The target was the sulfate/thiosulfate import ATP-binding protein CysA, from Actinomycetota.

Target sequence: MTDTPATTGPDLQAASELLGTDTSRFRHDYLQVRGLRVEFGGFVAVRDVDLTVTQGDLRFLIGPNGAGKTTLIDAVTGLVKGTGSATFGRTELLGRATHRIARAGVGRTFQTASVFSELTVLQNLDIAAGARRRPLSLLRARRGVPDAVEQALETVGLTAQRDVPAGILAHGQKQWLEIGMLLVQDAHLLFLDEPVAGMTHEEREETGELLRRIGSQRVVVVVEHDMEFLRSFADSVTVMHQGRVLAEGTVAEVQNDPAVVEVYLGSPVDAPEPDPEPEPDPDRARRDAPALEGETA

Starting minibinder sequence: SLREVRQELQILAVRQGMLMVVSYLKSQGLSNEEILRRLPEEWEDAKRDMDDPEAIRRAERIRRRFERAIRR

Structure prediction before any mutation:
């Protein structure tokens, strides 16, 4: 029973946390989901999920389409209703409005990068950073600390593209920009939804190294289907199936789990998706009318 | 001052929450027009948690920047 003091710290400490990627305020916070349940009109999309993720543990959340992965993230980030509990540090996230969840340091990306296409890279980062940038600029000048927007540009590798409209970025660069937008907002619990979808091998490697860097000081959960990416970068894996956690462990433990092999890894339904440069699927109907892998489970 | 820091944190939280909602709606395939119709409800919800008229005015400027960015 710990009664760690509330966030009534001094101005300078709060101002320091606004300056950049220093996350000392959140250093020991972790995600803890207990008994999470999400229903849509009688259909139970998430059925009693427990999940604990700590800083430095780059957690991959995998499973067949329809397993409940995105629904879990939607519930934890305040976009759909769920029951049970989900805490980050001392803050309950379920049932909270998105601005309260954002205040708790929670951010996420989506499968389709959600950038402002007509604005430049720098403008996207600036709109994400907002008015905070002016006070931070004054503190930066006094202490020689780089602006949070400039640090985000460098971290995600988009400095050379700062004046390029976001809409003409390559797909992988849009994903990196979206991550940068979370960094300037000082998000400390990050949910990344298929961040390497449609990337080249080189882009996936660069993204993996980026995720390891940000995960060293943040809690990061990655939803992915790419087994090679998972093998290269995951510290731990949670497998979902039919709204439940089927298995959890290291990559090796999950890959050798007979239940996982039967349900997920033994189904070549998405026969090794080629690594060529992706073209958008001509029709997104597969997401709308699944002849689901679930029929075979 | 503590009050100024509190105001900055409130404004930051509103910005982050609105961005999350806009990003979510984009991911669901809503058009910019549909998104613009939904933002006022999200803004009023966020405004109810704010207690400083100056912070509200600053957050209103942020809402307008989001709407302009969406329209483009």
């Amino acid at each position: 029973m710990t009664d760690t003091p509330a966030t009534t710290g001094p101005d300078l400490q709060a101002a320091s946390e606004l300056l950049g990627t220093d996350t000392s305020r959140f250093r020991h916070d972790y995600l803890q989901v207990r008994g999470l349940r999400v229903e849509f009109g009688g259909f139970v999309a998430v059925r009693d999920v427990d999940l604990t993720v700590t800083q430095g543990d780059l957690r991959f959340l995998i499973g067949p389409n329809g397993a409940g992965k995105t629904t879990l993230i939607d519930a934890v980030t305040g976009l759909v209703k769920g029951t049970g509990s989900a805490t980050f540090g001392r803050t309950e996230l379920l049932g909270r409005a998105t601005h309260r969840i954002a205040r708790a340091g929670v951010g996420r990306t989506f499968q389709t990068a959600s950038v402002f296409s007509e604005l430049t890279v720098l403008q996207n980062l600036d709109i994400a950073a907002g008015a905070r940038r002016r006070p931070l600029s004054l503190l930066r000048a006094r202490r020689g600390v780089p602006d949070a927007v400039e640090q985000a540009l460098e971290t995600v590798g988009l400095t050379a593209q700062r004046d390029v409209p976001a809409g003409i970025l390559a797909h992988g660069q849009k994903q990196w920009l979206e991550i940068g937008m979370l960094l300037v907002q000082d998000a400390h619990l990050l949910f990344l939804d298929e961040p390497v979808a449609g990337m080249t091998h080189e882009e996936r490697e660069e993204t993996g190294e980026l995720l390891r860097r940000i995960g060293s000081q943040r809690v990061v959960v990655v939803v992915e289907h790419d087994m090679e990416f998972l093998r290269s970068f995951a510290d731990s894996v949670t497998v979902m199936h039919q709204g439940r956690v089927l298995a959890e462990g290291t990559v090796a433990e999950v890959q050798n789990d007979p239940a996982v092999v039967e349900v997920y890894l033994g189904s070549p339904v998405d026969a090794p998706e080629p690594d060529p440069e992706p073209e958008p699927d001509p029709d997104r109907a597969r997401r709308d009318a699944p002849a689901l892998e679930g029929e075979t489970a | 001052s503590l009050r100024e820091v509190r105001q900055e944190l409130q404004i930051l939280a509103v910005r982050q929450g609105m961005l999350m909602v806009v990003s979510y709606l984009k991911s669901q395939g809503l058009s910019n027009e549909e998104i613009l119709r939904r933002l006022p409800e999200e803004w009023e919800d966020a405004k109810r948690d704010m207690d400083d008229p100056e912070a509200i005015r600053r957050a209103e400027r942020i809402r307008r920047r989001f709407e302009r960015a969406i329209r483009r």

Every structure and binding outcome here was predicted by computation, not measured.

## Variant 1: A46F

First came A46F, an aromatic ring in place of a methyl group on the binder's second helix. The starting design had no reliable placement on the target, so I could assign A46 no contacts.

Computed against the start, the outcome was flat for binding. The placement stayed uncertain, suggesting that this ring alone could not anchor the binder, and A46 remained.

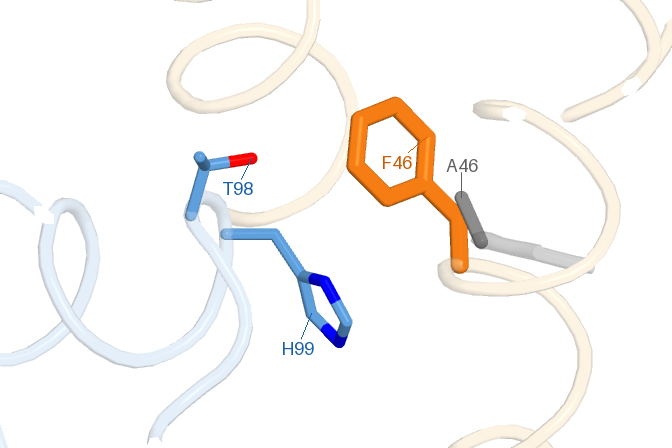
A46F near target T98 and H99, with the old side chain gray, the new one orange and target residues blue. Dashes in these pictures mark polar contacts in a single prediction; a bond that most other predictions lack is treated as absent in the text.

## Variant 2: L9Q/S23G/K26R

Next, L9Q/S23G/K26R changed three residues on the first helix, none with a trustworthy contact yet.

The way I saw it, this was a predicted gain for binding, and it became the best design so far. The binder now had a defined position. Its Q9 hydrogen-bonded to target R103, G23 grazed target F110 and S114, and R26 hydrogen-bonded to target S114 and the V115 backbone. New polar bonds and extra room may both have helped, but I couldn't credit any single replacement.

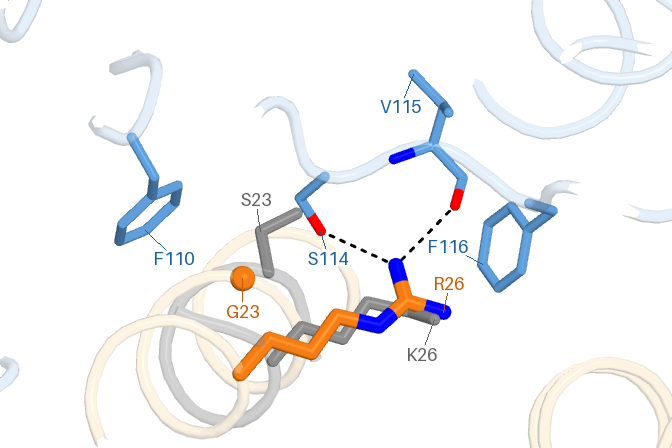
K26R and S23G beside target F110, S114, V115 and F116.

## Variant 3: Q16L

Q16L put a hydrophobic side chain midway along the first helix. The glutamine had rested against target A102 and Q185 and hydrogen-bonded to the Q185 backbone.

As for predicted binding, the binder ended up worse, so Q16 stayed. Leucine kept the packing but could not make that hydrogen bond. This loss probably outweighed a new bond from the binder's G23 backbone to target S114.

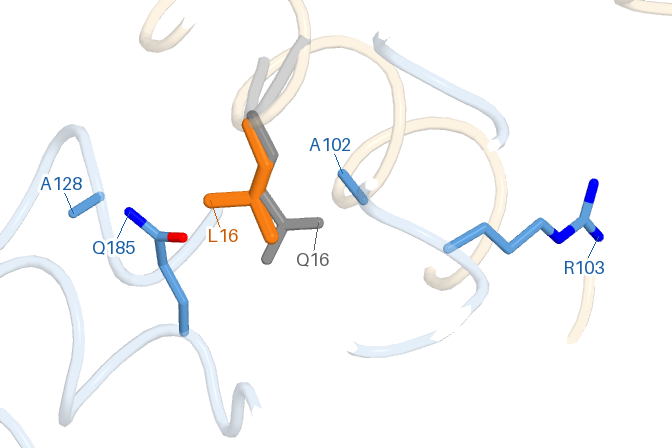
Q16L among target A102, R103, A128 and Q185.

## Variant 4: Q16S

Q16S shortened the same glutamine, the one lying against target A102 and Q185, while keeping the position polar.

This variant was predicted to bind more strongly and was carried forward. Serine hydrogen-bonded to Q185 and packed against it, but no longer reached A102. My inference was that this spot preferred a compact hydrogen-bonding group to extra bulk.

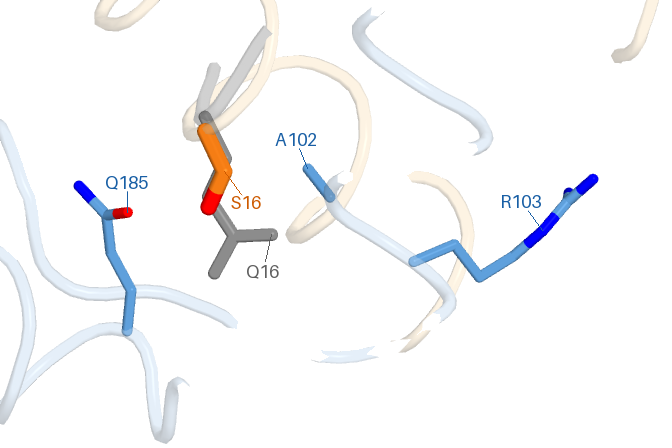
Q16S with target A102, R103 and Q185.

## Variant 5: R26D

R26D reversed a charge late in the first helix, where the arginine had hydrogen-bonded to the backbone of target V115.

Against the best design so far, the computed outcome was strongly negative for binding, and R26 was retained. Aspartate found no lasting contact and the binder shifted, with its M20 now meeting target A102. A short carboxylate cannot donate a hydrogen bond as arginine does, so the replacement likely removed an anchor.

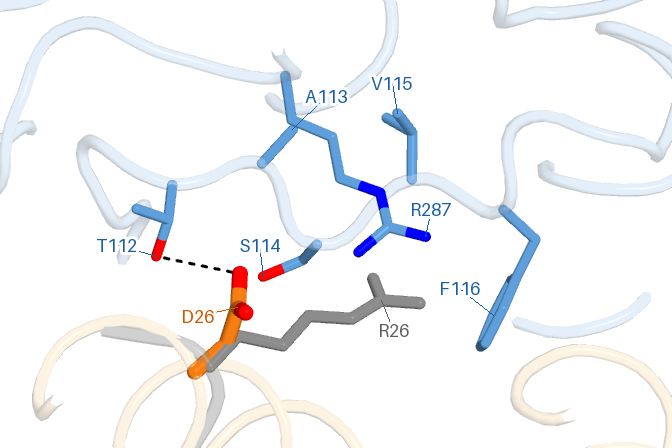
R26D near target S114, V115, F116 and R287.

## Variant 6: G17L

G17L added a branched side chain to the first helix, at a glycine whose backbone had hydrogen-bonded to target T98.

I read the prediction as a large loss for binding, and the leucine was dropped. It pressed against target T98 and H99, but the backbone bond disappeared, as did the packing of binder S16 on target Q185 and binder V21 on T98. Its bulk probably wedged the helix away from the surface.

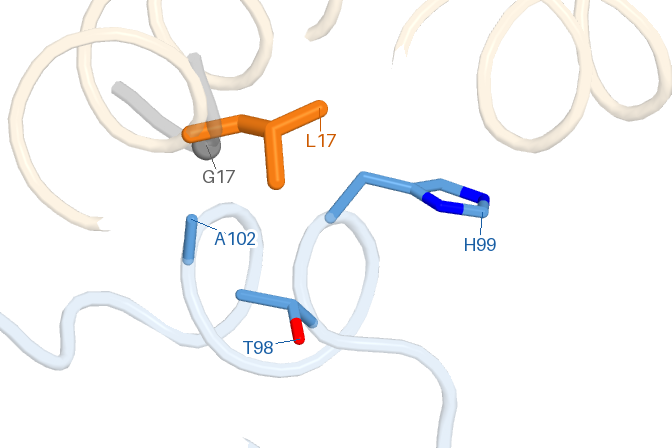
G17L facing target T98, H99 and A102.

## Variant 7: Q10D

Q10D introduced a negative charge early in the first helix, where glutamine had no consistent partner on the target.

With Q10D, the binder ended up binding better in the prediction, and the replacement was kept. Aspartate formed a salt bridge with target R103. Pairing with that positive charge, which a neutral amide could not offset, seemed the likely benefit.

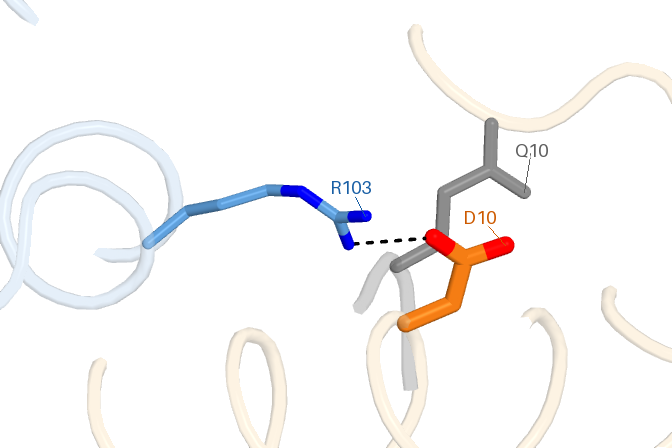
Q10D next to target R103.

## Variant 8: G17A/E41R

G17A/E41R added a methyl group on the first helix and reversed a charge on the second. The G17 backbone had bonded to target T98, while E41 had no stable target contact.

The variant was expected to bind more strongly, and both replacements went forward. A17 nestled against target T98 and H99, although binder S16 lost its packing on target Q185. R41 stayed unengaged. I suspected that a methyl fitted where leucine had been too large, but G17A was never tested alone.

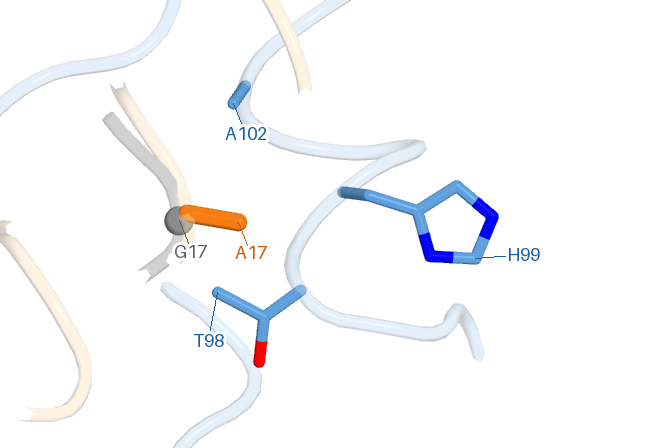
G17A facing target T98, H99 and A102.

## Variant 9: R61E

On the third helix, R61E reversed the charge of an arginine with no persistent target contact.

Computed against the best design so far, it was flat for binding and was not adopted. Glutamate found no partner either, which probably explained the indifference to charge.

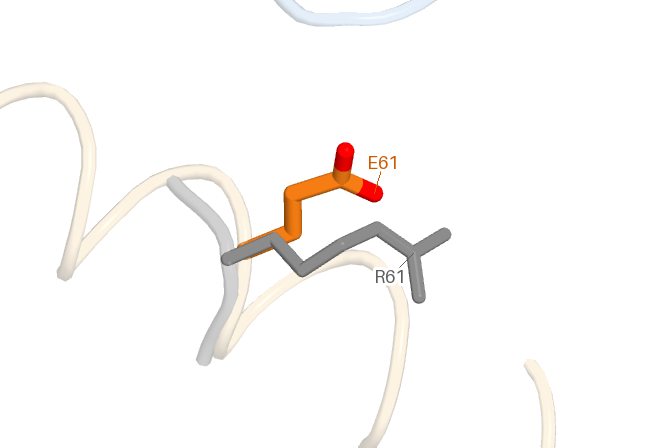
R61E, with no target residue close enough to be drawn.

## Variant 10: G23S/E42F

G23S/E42F restored the first helix's original serine and placed an aromatic ring on the second helix. G23 had only brushed target F110 and S114, and E42 had just reached target T98.

To my eye, this was a major predicted loss for binding, and neither replacement survived. S23 packed against F110 and hydrogen-bonded to S114, while F42 met target L292. Binder R15 and L19 also gained contacts, but binder M20, Y24 and A69 lost their packing on target A102, V80 and L119, respectively. Added bulk may have disturbed the wider fit, though I couldn't say which replacement was responsible.

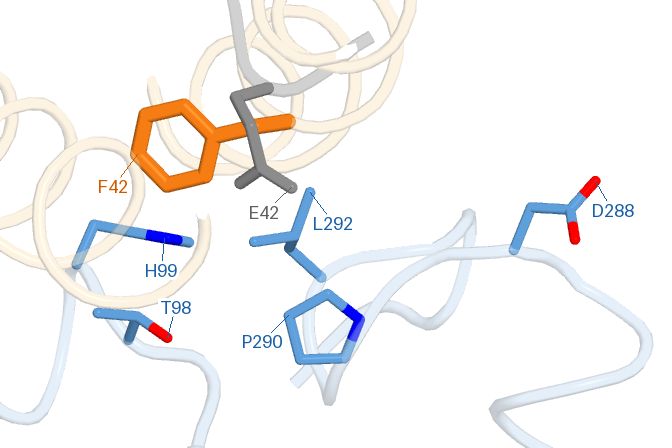
E42F with target T98, H99, D288, P290 and L292.

## Variant 11: E8G/Q28D/A69L

E8G/Q28D/A69L involved two helices. On the first, E8 had leaned on target A131 and Q28 had skimmed target A285. On the third, A69 had sat against target F116 and L119.

As for this trio, the binder ended up with far worse predicted binding, and all three were discarded. No dependable placement remained, so there were no new contacts to interpret. Glycine might have loosened the helix, or leucine might have crowded F116 and L119, but I couldn't rule out the aspartate.

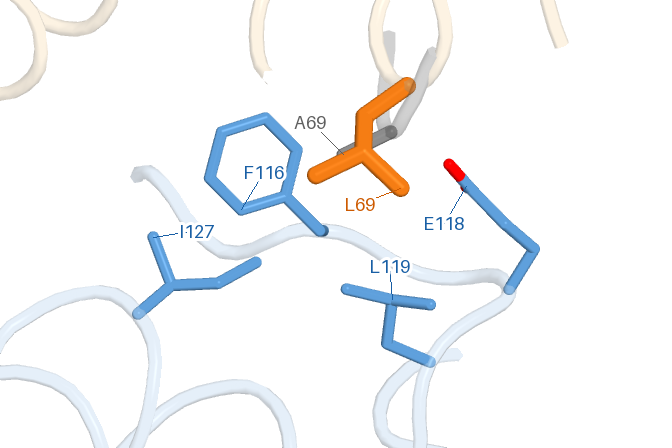
A69L near target F116, E118, L119 and I127.

## Variant 12: V22L

V22L lengthened a hydrophobic side chain on the first helix that had made only glancing contact with target S114.

Going by the prediction, this variant probably bound about as strongly, so V22 stayed. Leucine reached target F116 and binder M20 picked up target T77, while binder R15 lost its packing on target I127. Those changes may simply have cancelled.

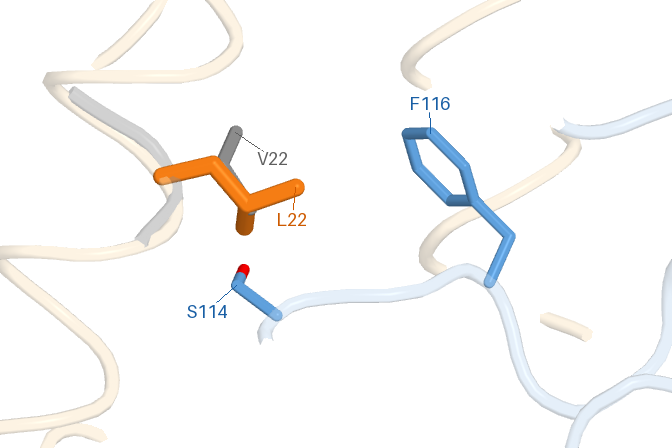
V22L beside target S114 and F116.

## Variant 13: F66I

F66I exchanged a third-helix aromatic ring, which had packed against target F116 and I127, for a smaller branched side chain.

The computed outcome was positive for binding, making this the best design so far. Isoleucine scarcely touched either residue. Meanwhile, binder R15 left target I127, hydrogen-bonded to the backbone of target A128 and A129, and packed against A129; binder M20 lost target A102. Less bulk plausibly let the binder settle so that R15 found better partners.

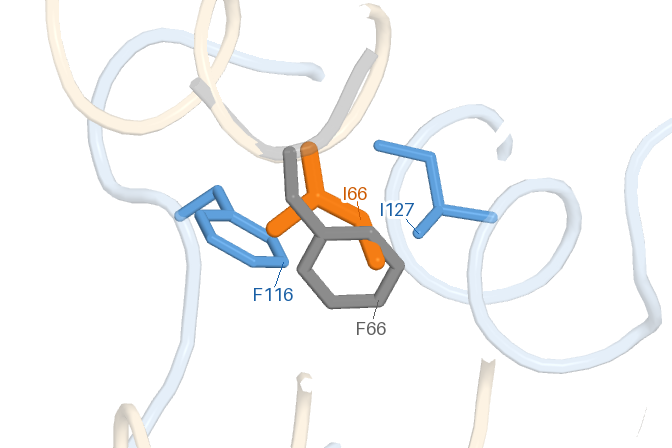
F66I with target F116 and I127.

## Variant 14: S16Q

S16Q brought back the first helix's original glutamine, replacing the serine that had hydrogen-bonded to target Q185.

As I saw it, this was a modelled loss for binding, and S16 stayed. Glutamine packed against target A102 and Q185 without that bond. Binder Q9 gained packing on target R25, binder M20 traded target L79 for A102, and binder R15 came off Q185. Again, a small polar residue seemed to suit this position.

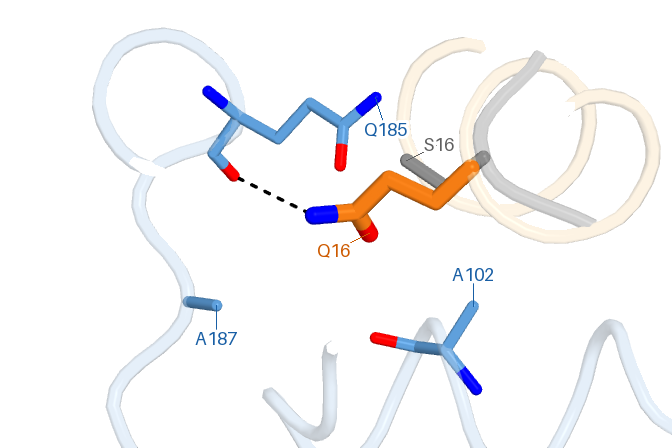
S16Q among target A102, Q185 and A187.

## Variant 15: R61E

R61E came up again, now with I66 on the same helix. The arginine still had no regular contact with the target.

The binder ended up with about the same predicted binding as before, and R61 remained. Glutamate again engaged nothing. Binder R15 lost packing on target A129, and binder R65 on target I127, apparently at little cost.

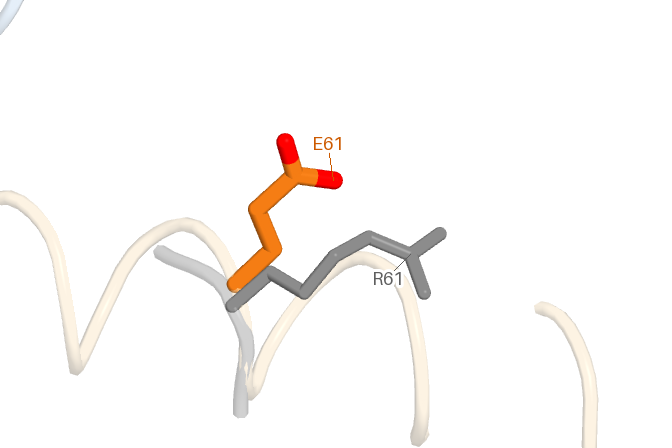
R61E, without any target residue near enough to show.

## Variant 16: Q28K/D45E/R61E

Q28K/D45E/R61E made one replacement on each helix, in order. Q28 and R61 had no steady partners on the target, and D45 had lightly touched target H99.

This variant was predicted to bind about as strongly and was set aside. K28 formed a salt bridge with target D74, E45 lay against target R287, and E61 stayed free. Binder M20 and V22 gained packing, but binder Y24 lost D74, and binder R26 exchanged its bond to target S114 for one to the A113 backbone. The gains perhaps only balanced what they displaced.

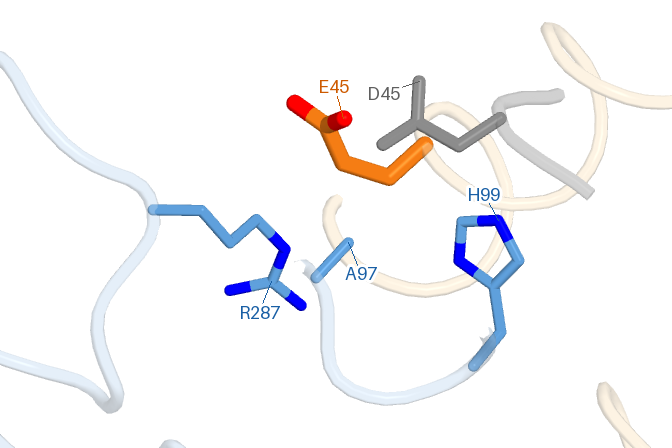
D45E near target A97, H99 and R287.

## What the target wanted

The overall best design was variant 13, carrying L9Q/Q10D/Q16S/G17A/S23G/K26R/E41R/F66I. It had a confidently modelled interface and far better predicted binding than the start.

Final sequence: SLREVRQEQDILAVRSAMLMVVGYLRSQGLSNEEILRRLPREWEDAKRDMDDPEAIRRAERIRRRIERAIRR

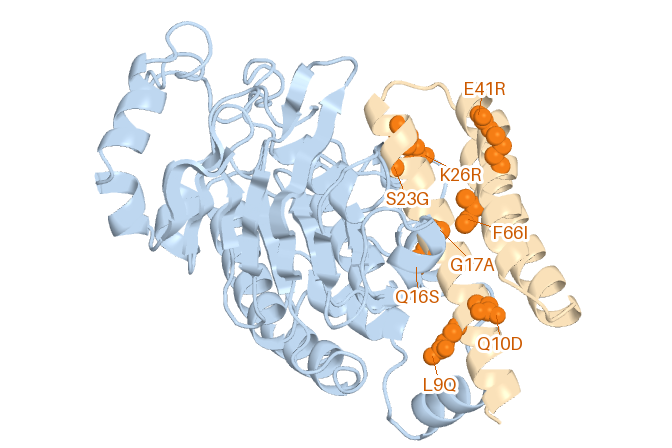
The whole final complex, with the target pale blue, the binder pale orange and side chains that differ from the start as orange spheres.

The binder's first helix carried most of the interface. Its L19 packed against target F116 and A128, while its M20, V21 and Y24 covered a patch including target L79, T98 and F110. From the second helix, D49 formed a salt bridge with target R100. From the third, R65 paired with target D126, and A69 and I70 met target F116. None of these was varied alone, so their importance was inferred from the structure.

Around that core, the predictions favored well-placed polar groups on the binder: an acid at 10, alongside Q9, for target R103; a small hydrogen-bonding residue at 16 for target Q185; and arginine at 26 for target S114 and V115. They also favored a modest hydrophobic residue at 66, possibly because it let binder R15 reach the backbone of target A128 and A129. Alanine at 17 and glycine at 23 looked suitable, though both arrived with other replacements.

The predictions argued against leucine at 16 or 17, glutamine at 16 and aspartate at 26, and against the combinations G23S/E42F and E8G/Q28D/A69L. Extra contacts alone did not reliably help. What the predictions favored was small side chains where the helices approached the target closely, and complementary polar groups where a partner was within reach.